# Fitting a nanobody to a putative quinol monooxygenase

How does a binder grip a surface where greasy side chains lie among exposed backbone groups and charges? Covering the first is favorable, but burying the others costs them their bonds to water. This is the problem posed by a site of helix, strand and loop on a putative quinol monooxygenase from Robiginitalea.

Target sequence: MKQLDATARFRIKPGQMEPFKKIAAQMIAAVQEKELGAGCLRYDWFYNEELSECLVREIYRDSAAVLQHMENVGPMLGQLLTISELSLQACGTPSEELKKASEGMAITYYHFEAGA

Starting nanobody: QVQLVESGGGLVQAGGSLRLSCAASGRTGSIFLVGWFRQAPGKERESVAAIWWSSGSTHYADSVKGRFTISRDNSKNTVYLQMNSLKPEDTAVYYCAAFTMGRDLPTSNFVYWGQGTQVTVSS

In silico complex, binder last:
């Protein structure tokens, strides 16, 4: 299975929810333009205002699609990281190229065992 | 900890070029992204360019595409910003930022900033 299913969790710094959403809208627009309907199968942003958290549910066709996503949104992700903290979990098996390119991002990977 | 030192700023006439350097030292093994940002007087800091540390993949703000190039020296922990066809509106303090993610749970990210280097483009 080449597909990668990722969840990004952002813990947003106090007072930064509106700036965060503004940058998020730019990232969503970039994905809609270049990735959706190609390598990106899902890119949904969910908020819990009480906790000041955001979950991003992402599905990519393969590791190459993830690499293209990283290239497409890099500066905007950098902007988000100045106003939030990120943790990232991924289901699937990354290619060696993706593991190398994402080195330093403490991504927790879960391999597929079984499903319905 | 990561320390960043920018250099290469200065005064240049419109149409000219400058090359900025950002030398990283310390615990650089946790860096995954380096970005160049700029802040003009009275304006918010904005991203200019970024490079993924391992892959070398790059991204640019629309306002600098085709004029600026970000790159990394494989033999050094140094990131460059080559700025060509400079315009007065490029006048700003330029900062590099290194983005790291700690290995401890819960995971956390850190942003390390240089002190900045002034770029002034005269008409």
């Amino acid at each position: 299975m080449k597909q990668l299913d990722a969840t990004a969790r952002f813990r947003i710094k106090p007072g930064q929810m509106e700036p965060f959403k503004k940058i998020a809208a730019q990232m969503i627009a970039a994905v809609q333009e270049k990735e959706l309907g190609a390598g990106c199968l899902r890119y949904d942003w969910f908020y819990n205002e009480e906790l000041s958290e955001c979950l991003v549910r992402e599905i990519y066709r393969d590791s190459a699609a993830v690499l293209q996503h990283m290239e497409n949104v890099g500066p905007m992700l950098g902007q988000l990281l100045t106003i939030s903290e990120l943790s990232l979990q991924a289901c699937g098996t990354p290619s060696e190229e993706l593991k190398k390119a994402s080195e330093g991002m403490a991504i927790t990977y879960y391999h597929f065992e079984a499903g319905a | 900890q990561v320390q960043l030192v920018e250099s290469g700023g200065g005064l240049v006439q419109a149409g000219g070029s400058l090359r900025l350097s950002c030398a990283a030292s310390g615990r650089t093994g946790s860096i995954f992204l380096v970005g160049w940002f700029r802040q003009a007087p009275g304006k918010e800091r904005e991203s200019v360019a970024a490079i993924w540390w391992s892959s070398g993949s790059t991204h640019y703000a629309d306002s600098v595409k085709g004029r600026f190039t970000i790159s990394r020296d494989n033999s050094k922990n140094t990131v460059y910003l080559q700025m060509n066809s400079l315009k007065p509106e490029d006048t700003a303090v330029y900062y590099c930022a290194a983005f790291t993610m700690g290995r401890d749970l819960p995971t956390s990210n850190f942003v390390y900033w240089g002190q900045g280097t002034q770029v002034t483009v005269s008409s």

All structures and binding effects here are computed rather than measured, and may be mistaken. Numbering runs sequentially along each chain, without an antibody scheme. Each step makes replacements in the parent sequence, the best nanobody so far, and is judged against it.

## The CDRs against helix, strand and loop

In silico, p.Phe32Tyr + p.Asn109Leu should greatly lower affinity for the target. In the parent sequence, Phe32 of CDR1 rests against target Leu81, Gly104 and Met105, while Asn109 of CDR3 hydrogen-bonds to the backbone of target Leu81, Ser84 and Leu86. Leucine's side chain cannot make those bonds, and tyrosine brings a hydroxyl to a nonpolar patch. The variant has no reliable modelled placement, so both explanations are inferences.

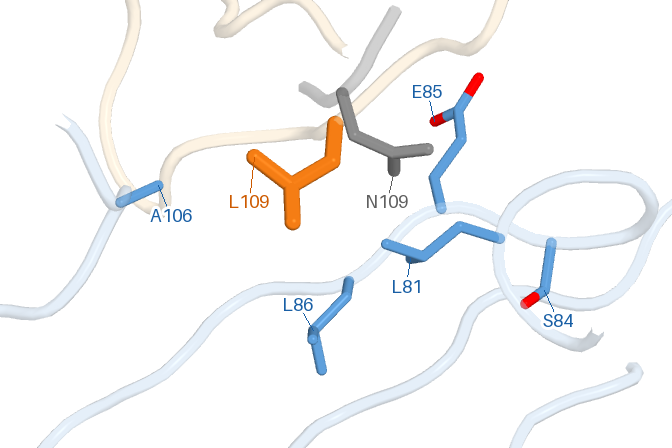
The p.Asn109Leu replacement, with the old side chain gray, the new one orange, and target residues including Leu81, Ser84 and Leu86 blue. In every panel, a dashed line is a polar contact in that particular model; the discussion ignores those that don't recur across predictions.

In silico, the p.Ser30Gly + p.Trp52Val variant's affinity declines relative to the parent sequence. Binder Ser30 only grazes target Gly104, but Trp52 of CDR2 covers target Met70, Gly74 and Met105 and hydrogen-bonds to the Met70 backbone. The variant's position is uncertain, though valine plausibly lacks both the reach and the donor of the indole ring.

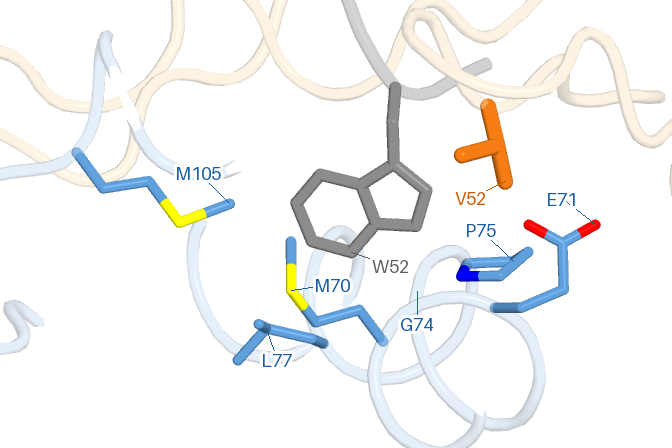
The p.Trp52Val replacement beside target Met70, Gly74 and Met105.

When p.Ala50Met + p.Phe99Gly is introduced, the predicted complex is much weaker. Binder Ala50 in CDR2 meets target Pro75, and Phe99 in CDR3 lies across target Gly78, Leu81 and Thr82. A helical glycine leaves room for a flat ring. Removing that ring may open a cavity, while methionine may crowd the proline; no dependable structure settles which matters.

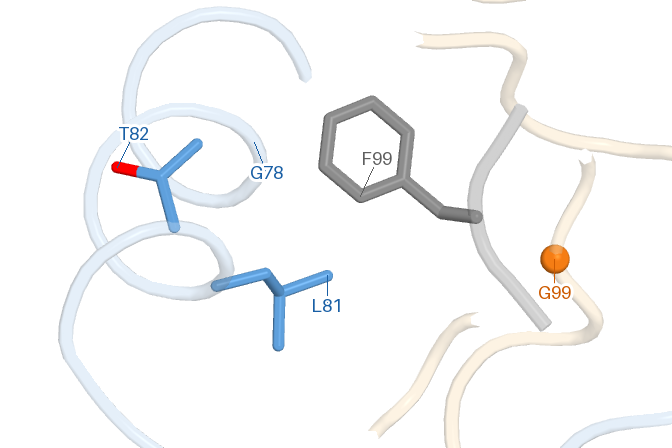
The p.Phe99Gly replacement facing target Gly78, Leu81 and Thr82.

For the p.Ser54Asp + p.His59Tyr variant, predicted affinity declines steeply. In the parent's CDR2, Ser54 hydrogen-bonds to the backbone of target Lys100, and His59 to that of target Asn72 while touching Pro75. The new contacts are unresolved, but added charge or a longer ring could disrupt these bonds.

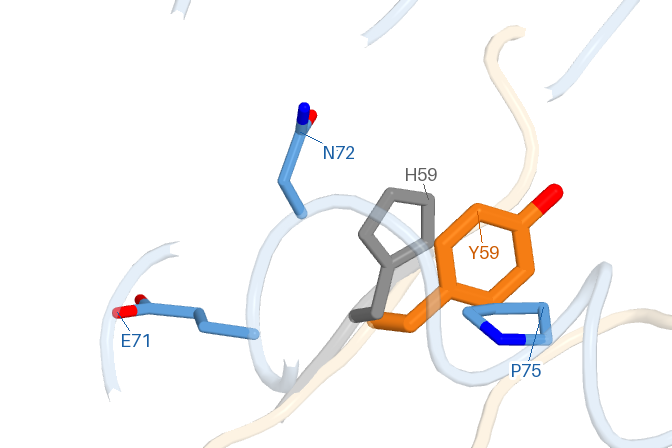
The p.His59Tyr replacement, overlaid on the parent's pose, near target Glu71, Asn72 and Pro75.

## CDR3 and its neighbors on the target helix

The pair p.Phe99Val + p.Asn109Tyr probably impairs binding severely. Valine offers the target helix less surface than phenylalanine, and tyrosine seems too long to reproduce asparagine's bonds to the target backbone. The variant cannot be placed with confidence.

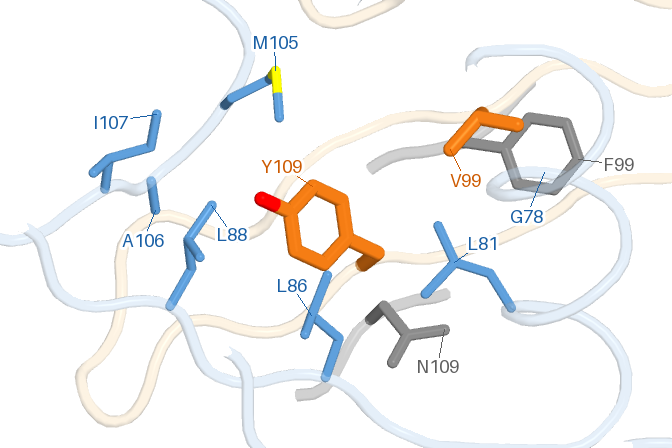
The p.Phe99Val + p.Asn109Tyr replacements among target Gly78, Leu81, Leu86 and Met105.

In silico, p.Phe32Leu + p.Asn109Val should sharply lower affinity. Leucine keeps binder position 32 hydrophobic but gives up the flat ring against target Gly104 and Met105. Valine is close to asparagine in size but lacks its amide. No clear binding geometry emerges, and either loss could be responsible.

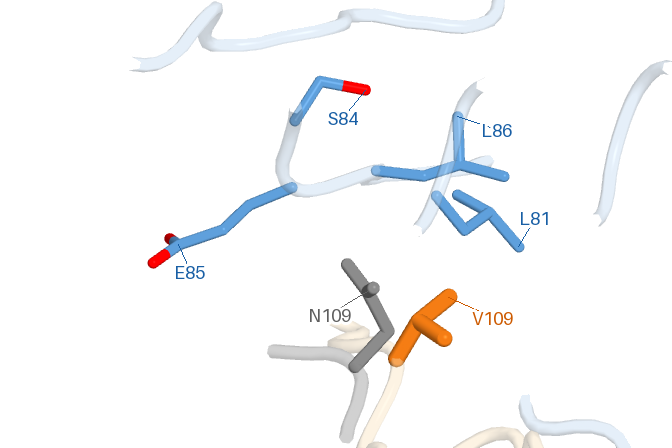
The p.Asn109Val replacement beside target Leu81, Ser84, Glu85 and Leu86.

In silico, the p.Ser55Asp + p.Phe99Trp variant's affinity falls far below that of the parent sequence. Binder Ser55 in CDR2 sits against target Ala101, which offers a carboxylate no partner. Tryptophan stays aromatic but may overfill the space above target Gly78. Both ideas are tentative without a trustworthy pose.

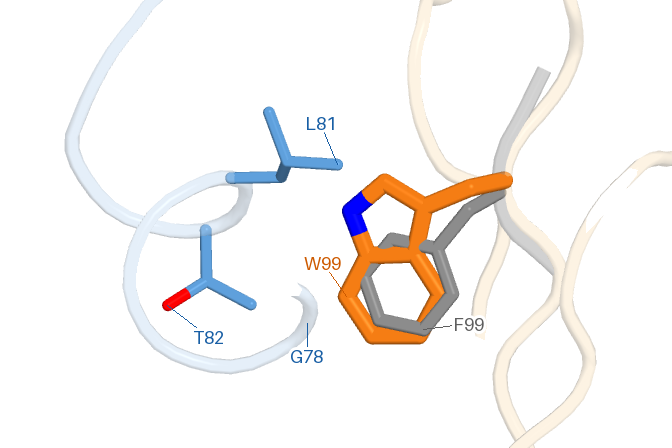
The p.Phe99Trp replacement, overlaid on the parent's pose, with target Gly78, Leu81 and Thr82.

When p.Phe99Thr + p.Met101Trp is introduced, the modelled complex is far weaker. Binder Met101 in CDR3 fits its flexible chain against target Leu86, Met105 and Ala106. A rigid indole may not follow that contour, and threonine would cover less of the helix. The new arrangement is undetermined.

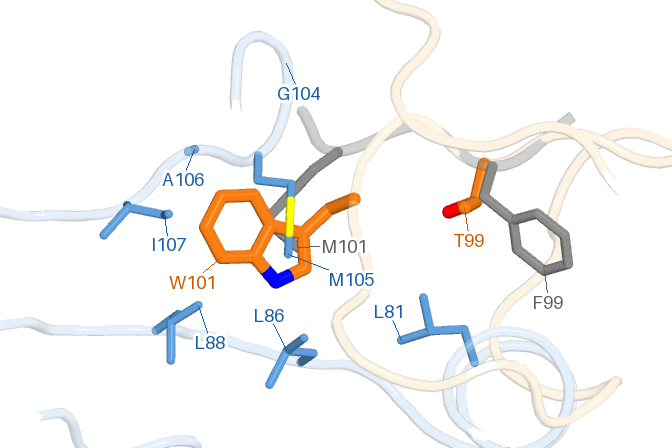
The p.Phe99Thr + p.Met101Trp replacements, overlaid on the parent's pose, near target Leu81, Leu86 and Met105.

For the p.Leu33Trp + p.Phe99Tyr variant, computed affinity declines greatly. Binder Leu33 in CDR1 lightly brushes target Gly74 and Gly78, but a light contact need not mean room for tryptophan. Tyrosine's hydroxyl may also be costly to bury against the helix. The variant finds no convincing fit.

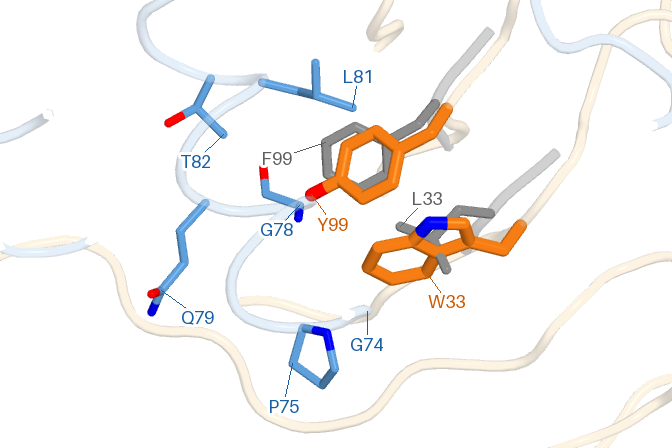
The p.Leu33Trp + p.Phe99Tyr replacements along target Gly74, Gly78, Leu81 and Thr82.

The pair p.Phe99Ser + p.Asn109Met probably impairs binding heavily. It puts a small polar group where a ring covers target Leu81, and a nonpolar chain where an amide bonds to the target backbone. Both look mismatched, although the resulting contacts are unknown. The starting nanobody remains the parent sequence.

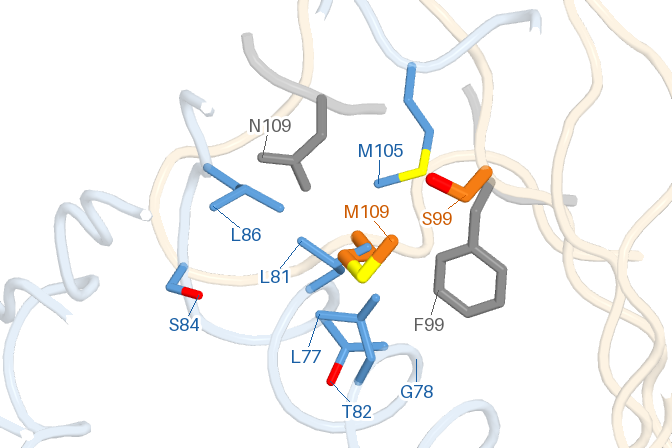
The p.Phe99Ser + p.Asn109Met replacements, overlaid on the parent's pose, with target Gly78, Leu81, Ser84 and Leu86.

## Around CDR3 and the target strand

In silico, p.Asp104Thr + p.Thr107Ile should raise affinity for the target. Binder Thr107 only skims target Glu85, Leu86, Ser87 and Ala106, whereas Ile107 settles against Ala106 and bonds through its own backbone to target Arg11. The extra hydrocarbon may suit alanine's methyl group. Binder position 104 has no lasting target contact before or after, so contacts cannot explain any share it has. Both replacements enter the parent sequence.

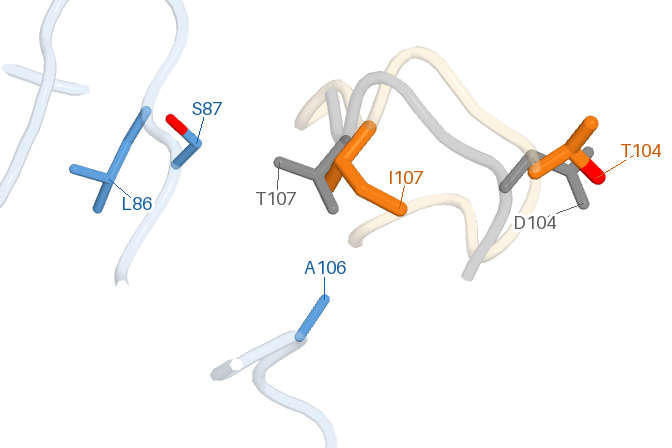
The p.Asp104Thr + p.Thr107Ile replacements with target Leu86, Ser87 and Ala106.

In silico, the p.Asn109Val + p.Val111Thr variant's affinity drops far below that of the new parent. Binder Asn109 still bonds to the backbone of target Leu81, Ser84 and Leu86, which valine's side chain cannot do. Threonine keeps the shape of binder Val111, a neighbor of target Thr82, but adds polarity. With no secure pose, the lost amide is a suspected cause only.

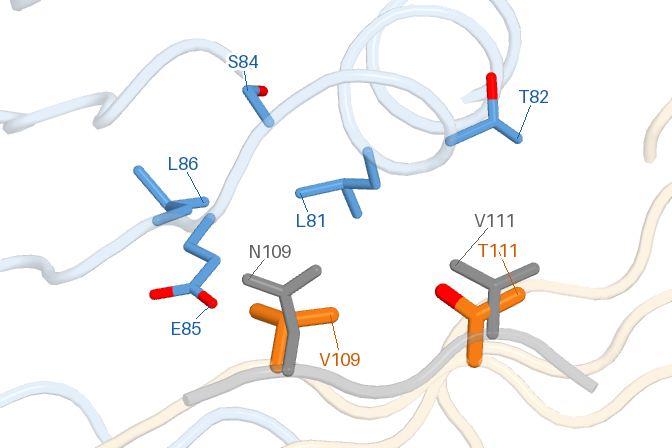
The p.Asn109Val + p.Val111Thr replacements near target Leu81, Thr82, Ser84 and Leu86.

When p.Phe99Trp + p.Asn109Asp is introduced, the complex is expected to be much weaker. Aspartate has asparagine's shape but cannot donate a hydrogen bond to the target's backbone carbonyls. That suggests the donor matters, yet the placement is unreliable and tryptophan's bulk against the helix could also explain the loss.

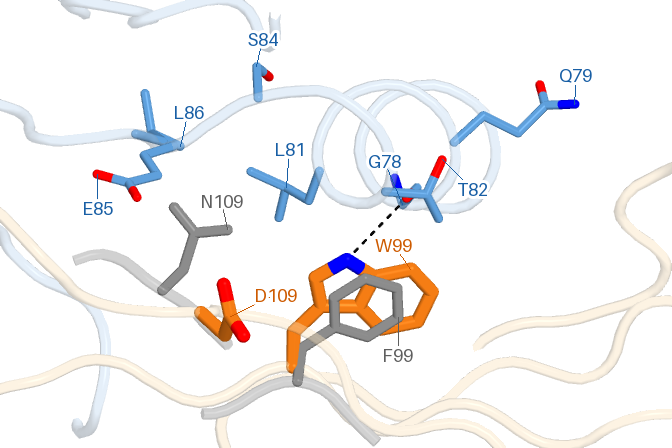
The p.Phe99Trp + p.Asn109Asp replacements beside target Gly78, Leu81, Ser84 and Leu86.

For the p.Ser54Glu + p.Asn109Met variant, predicted affinity declines sharply. In this parent, binder Ser54 hydrogen-bonds to target Glu103 as well as the Lys100 backbone. Glutamate could repel that acidic neighbor, while methionine again removes the CDR3 amide. Where the variant sits is unclear.

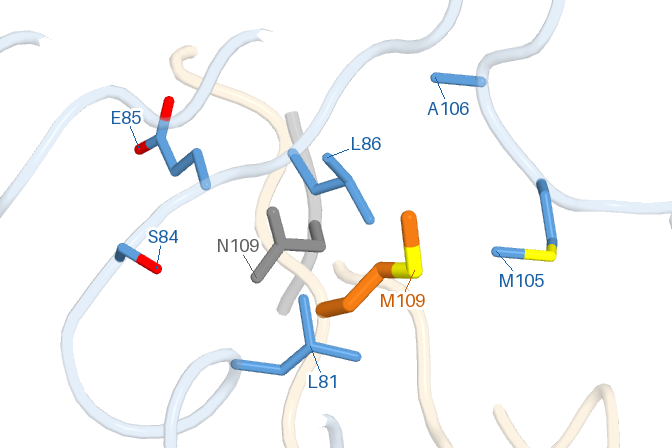
The p.Asn109Met replacement among target Leu81, Ser84, Glu85 and Leu86.

The pair p.Phe32Gln + p.Phe99Tyr probably impairs binding by a wide margin. Both original rings touch target Leu81, and both replacements add polar groups. Burying those without partners is a plausible penalty, though there is no firm structure to check it against.

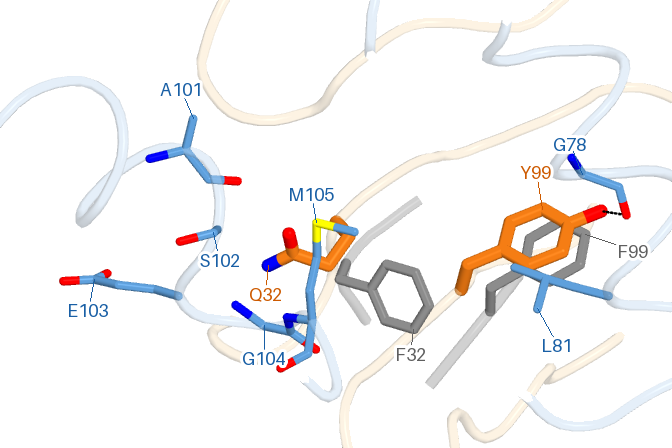
The p.Phe32Gln + p.Phe99Tyr replacements near target Gly78, Leu81, Gly104 and Met105.

## The CDR2 tip, together with CDR3

In silico, p.Ser54Gly + p.Ser55His should lower affinity. Binder Gly54 loses serine's hydrogen bonds to target Lys100 and Glu103, keeping only a faint touch. Binder His55 retains the contact with target Ala101 and adds packing and a hydrogen bond with target Glu97. These gains apparently do not repay the pair's costs, and the parent sequence stays.

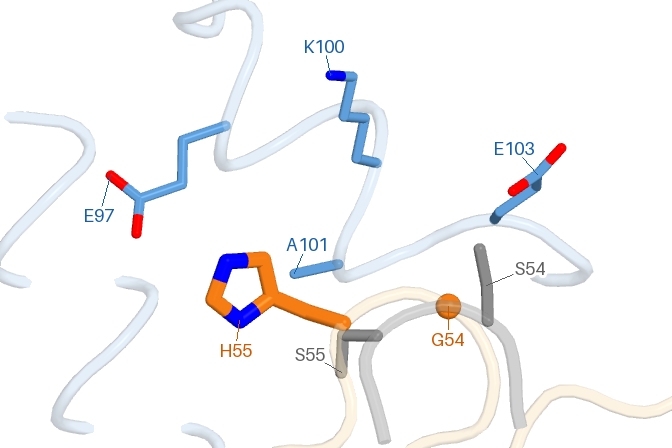
The p.Ser54Gly + p.Ser55His replacements with target Glu97, Lys100, Ala101 and Glu103.

In silico, the p.Ser55Gly + p.Arg103Pro variant's affinity improves greatly over the parent sequence. Where binder Ser55 touches target Ala101, Gly55 instead bonds through its backbone to target Glu71. Binder Arg103 grazes target Gly104, Met105 and Ala106, whereas Pro103 makes no persistent contact.

The whole nanobody also shifts. Its Leu33 now presses on target Pro75 and Leu77, and its Trp52 gains contact with Pro75. In exchange, binder Ser54, Ile107 and Asn109 lose their hydrogen bonds to target Lys100, Arg11 and Leu81, respectively. Glycine may permit a new CDR2 turn and proline may stiffen CDR3, but neither is tested alone. Both are carried forward.

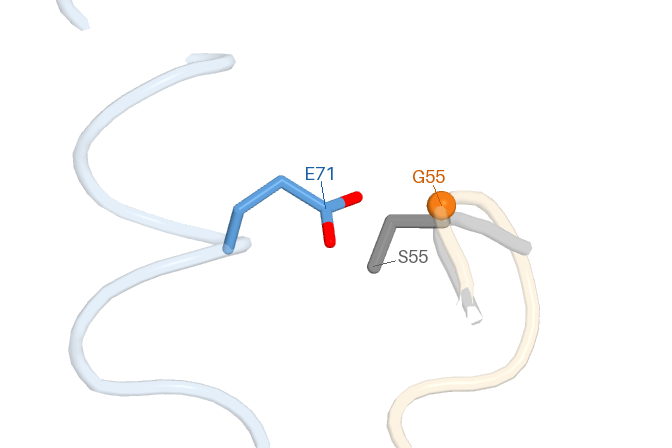
The p.Ser55Gly replacement near target Glu71, with the previous binder overlaid on the new pose.

When p.Gly55Lys + p.Met101Ile is introduced, the predicted complex is far weaker. Lysine may disfavor the backbone shape that reaches target Glu71, and branched isoleucine may fit target Leu86, Met105 and Ala106 less well than methionine. No credible pose results, and neither replacement is kept.

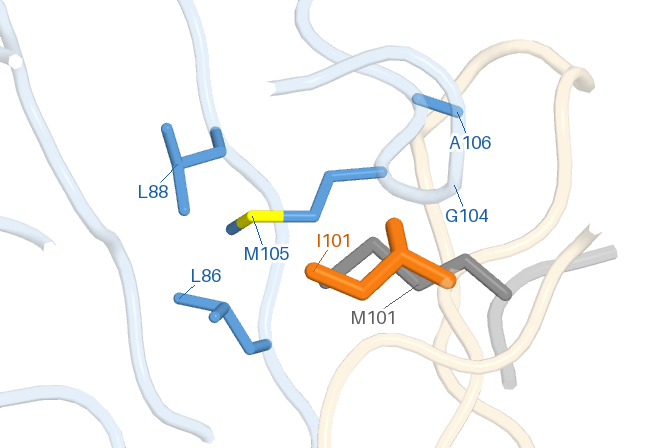
The p.Met101Ile replacement beside target Leu86, Leu88, Met105 and Ala106.

## The whole interface

The best design carries p.Ser55Gly + p.Arg103Pro + p.Asp104Thr + p.Thr107Ile. It is predicted to bind far better than the starting nanobody, with a confidently modelled interface.

Final sequence: QVQLVESGGGLVQAGGSLRLSCAASGRTGSIFLVGWFRQAPGKERESVAAIWWSGGSTHYADSVKGRFTISRDNSKNTVYLQMNSLKPEDTAVYYCAAFTMGPTLPISNFVYWGQGTQVTVSS

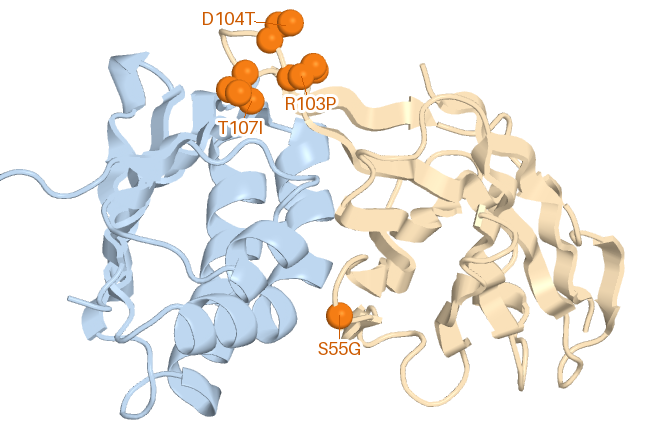
The final complex, with the target pale blue, the binder pale orange and the side chains that differ from the start as orange spheres.

The predictions favor a closely fitted hydrophobic center. Binder Phe99 covers target Gly78, Leu81 and Thr82; binder Leu33 and Trp52 meet target Pro75 and Leu77; and binder Phe32 and flexible Met101 share target Met105. Beside this center they favor a small amide, binder Asn109, which in the final model hydrogen-bonds with the target strand at Glu85 and Leu86.

At the rim, they favor binder Gly55 near target Glu71, paired with Pro103 in CDR3, and hydrophobic binder Ile107 against target Ala106, paired with Thr104 in CDR3. They disfavor resizing the central rings or making them polar, removing the Asn109 amide, putting bulky or branched residues at binder position 101, and placing charges at binder positions 54 and 55. Because every replacement comes with a partner, these preferences are inferences, and the most often repeated is to keep the binder's Phe99 and Asn109.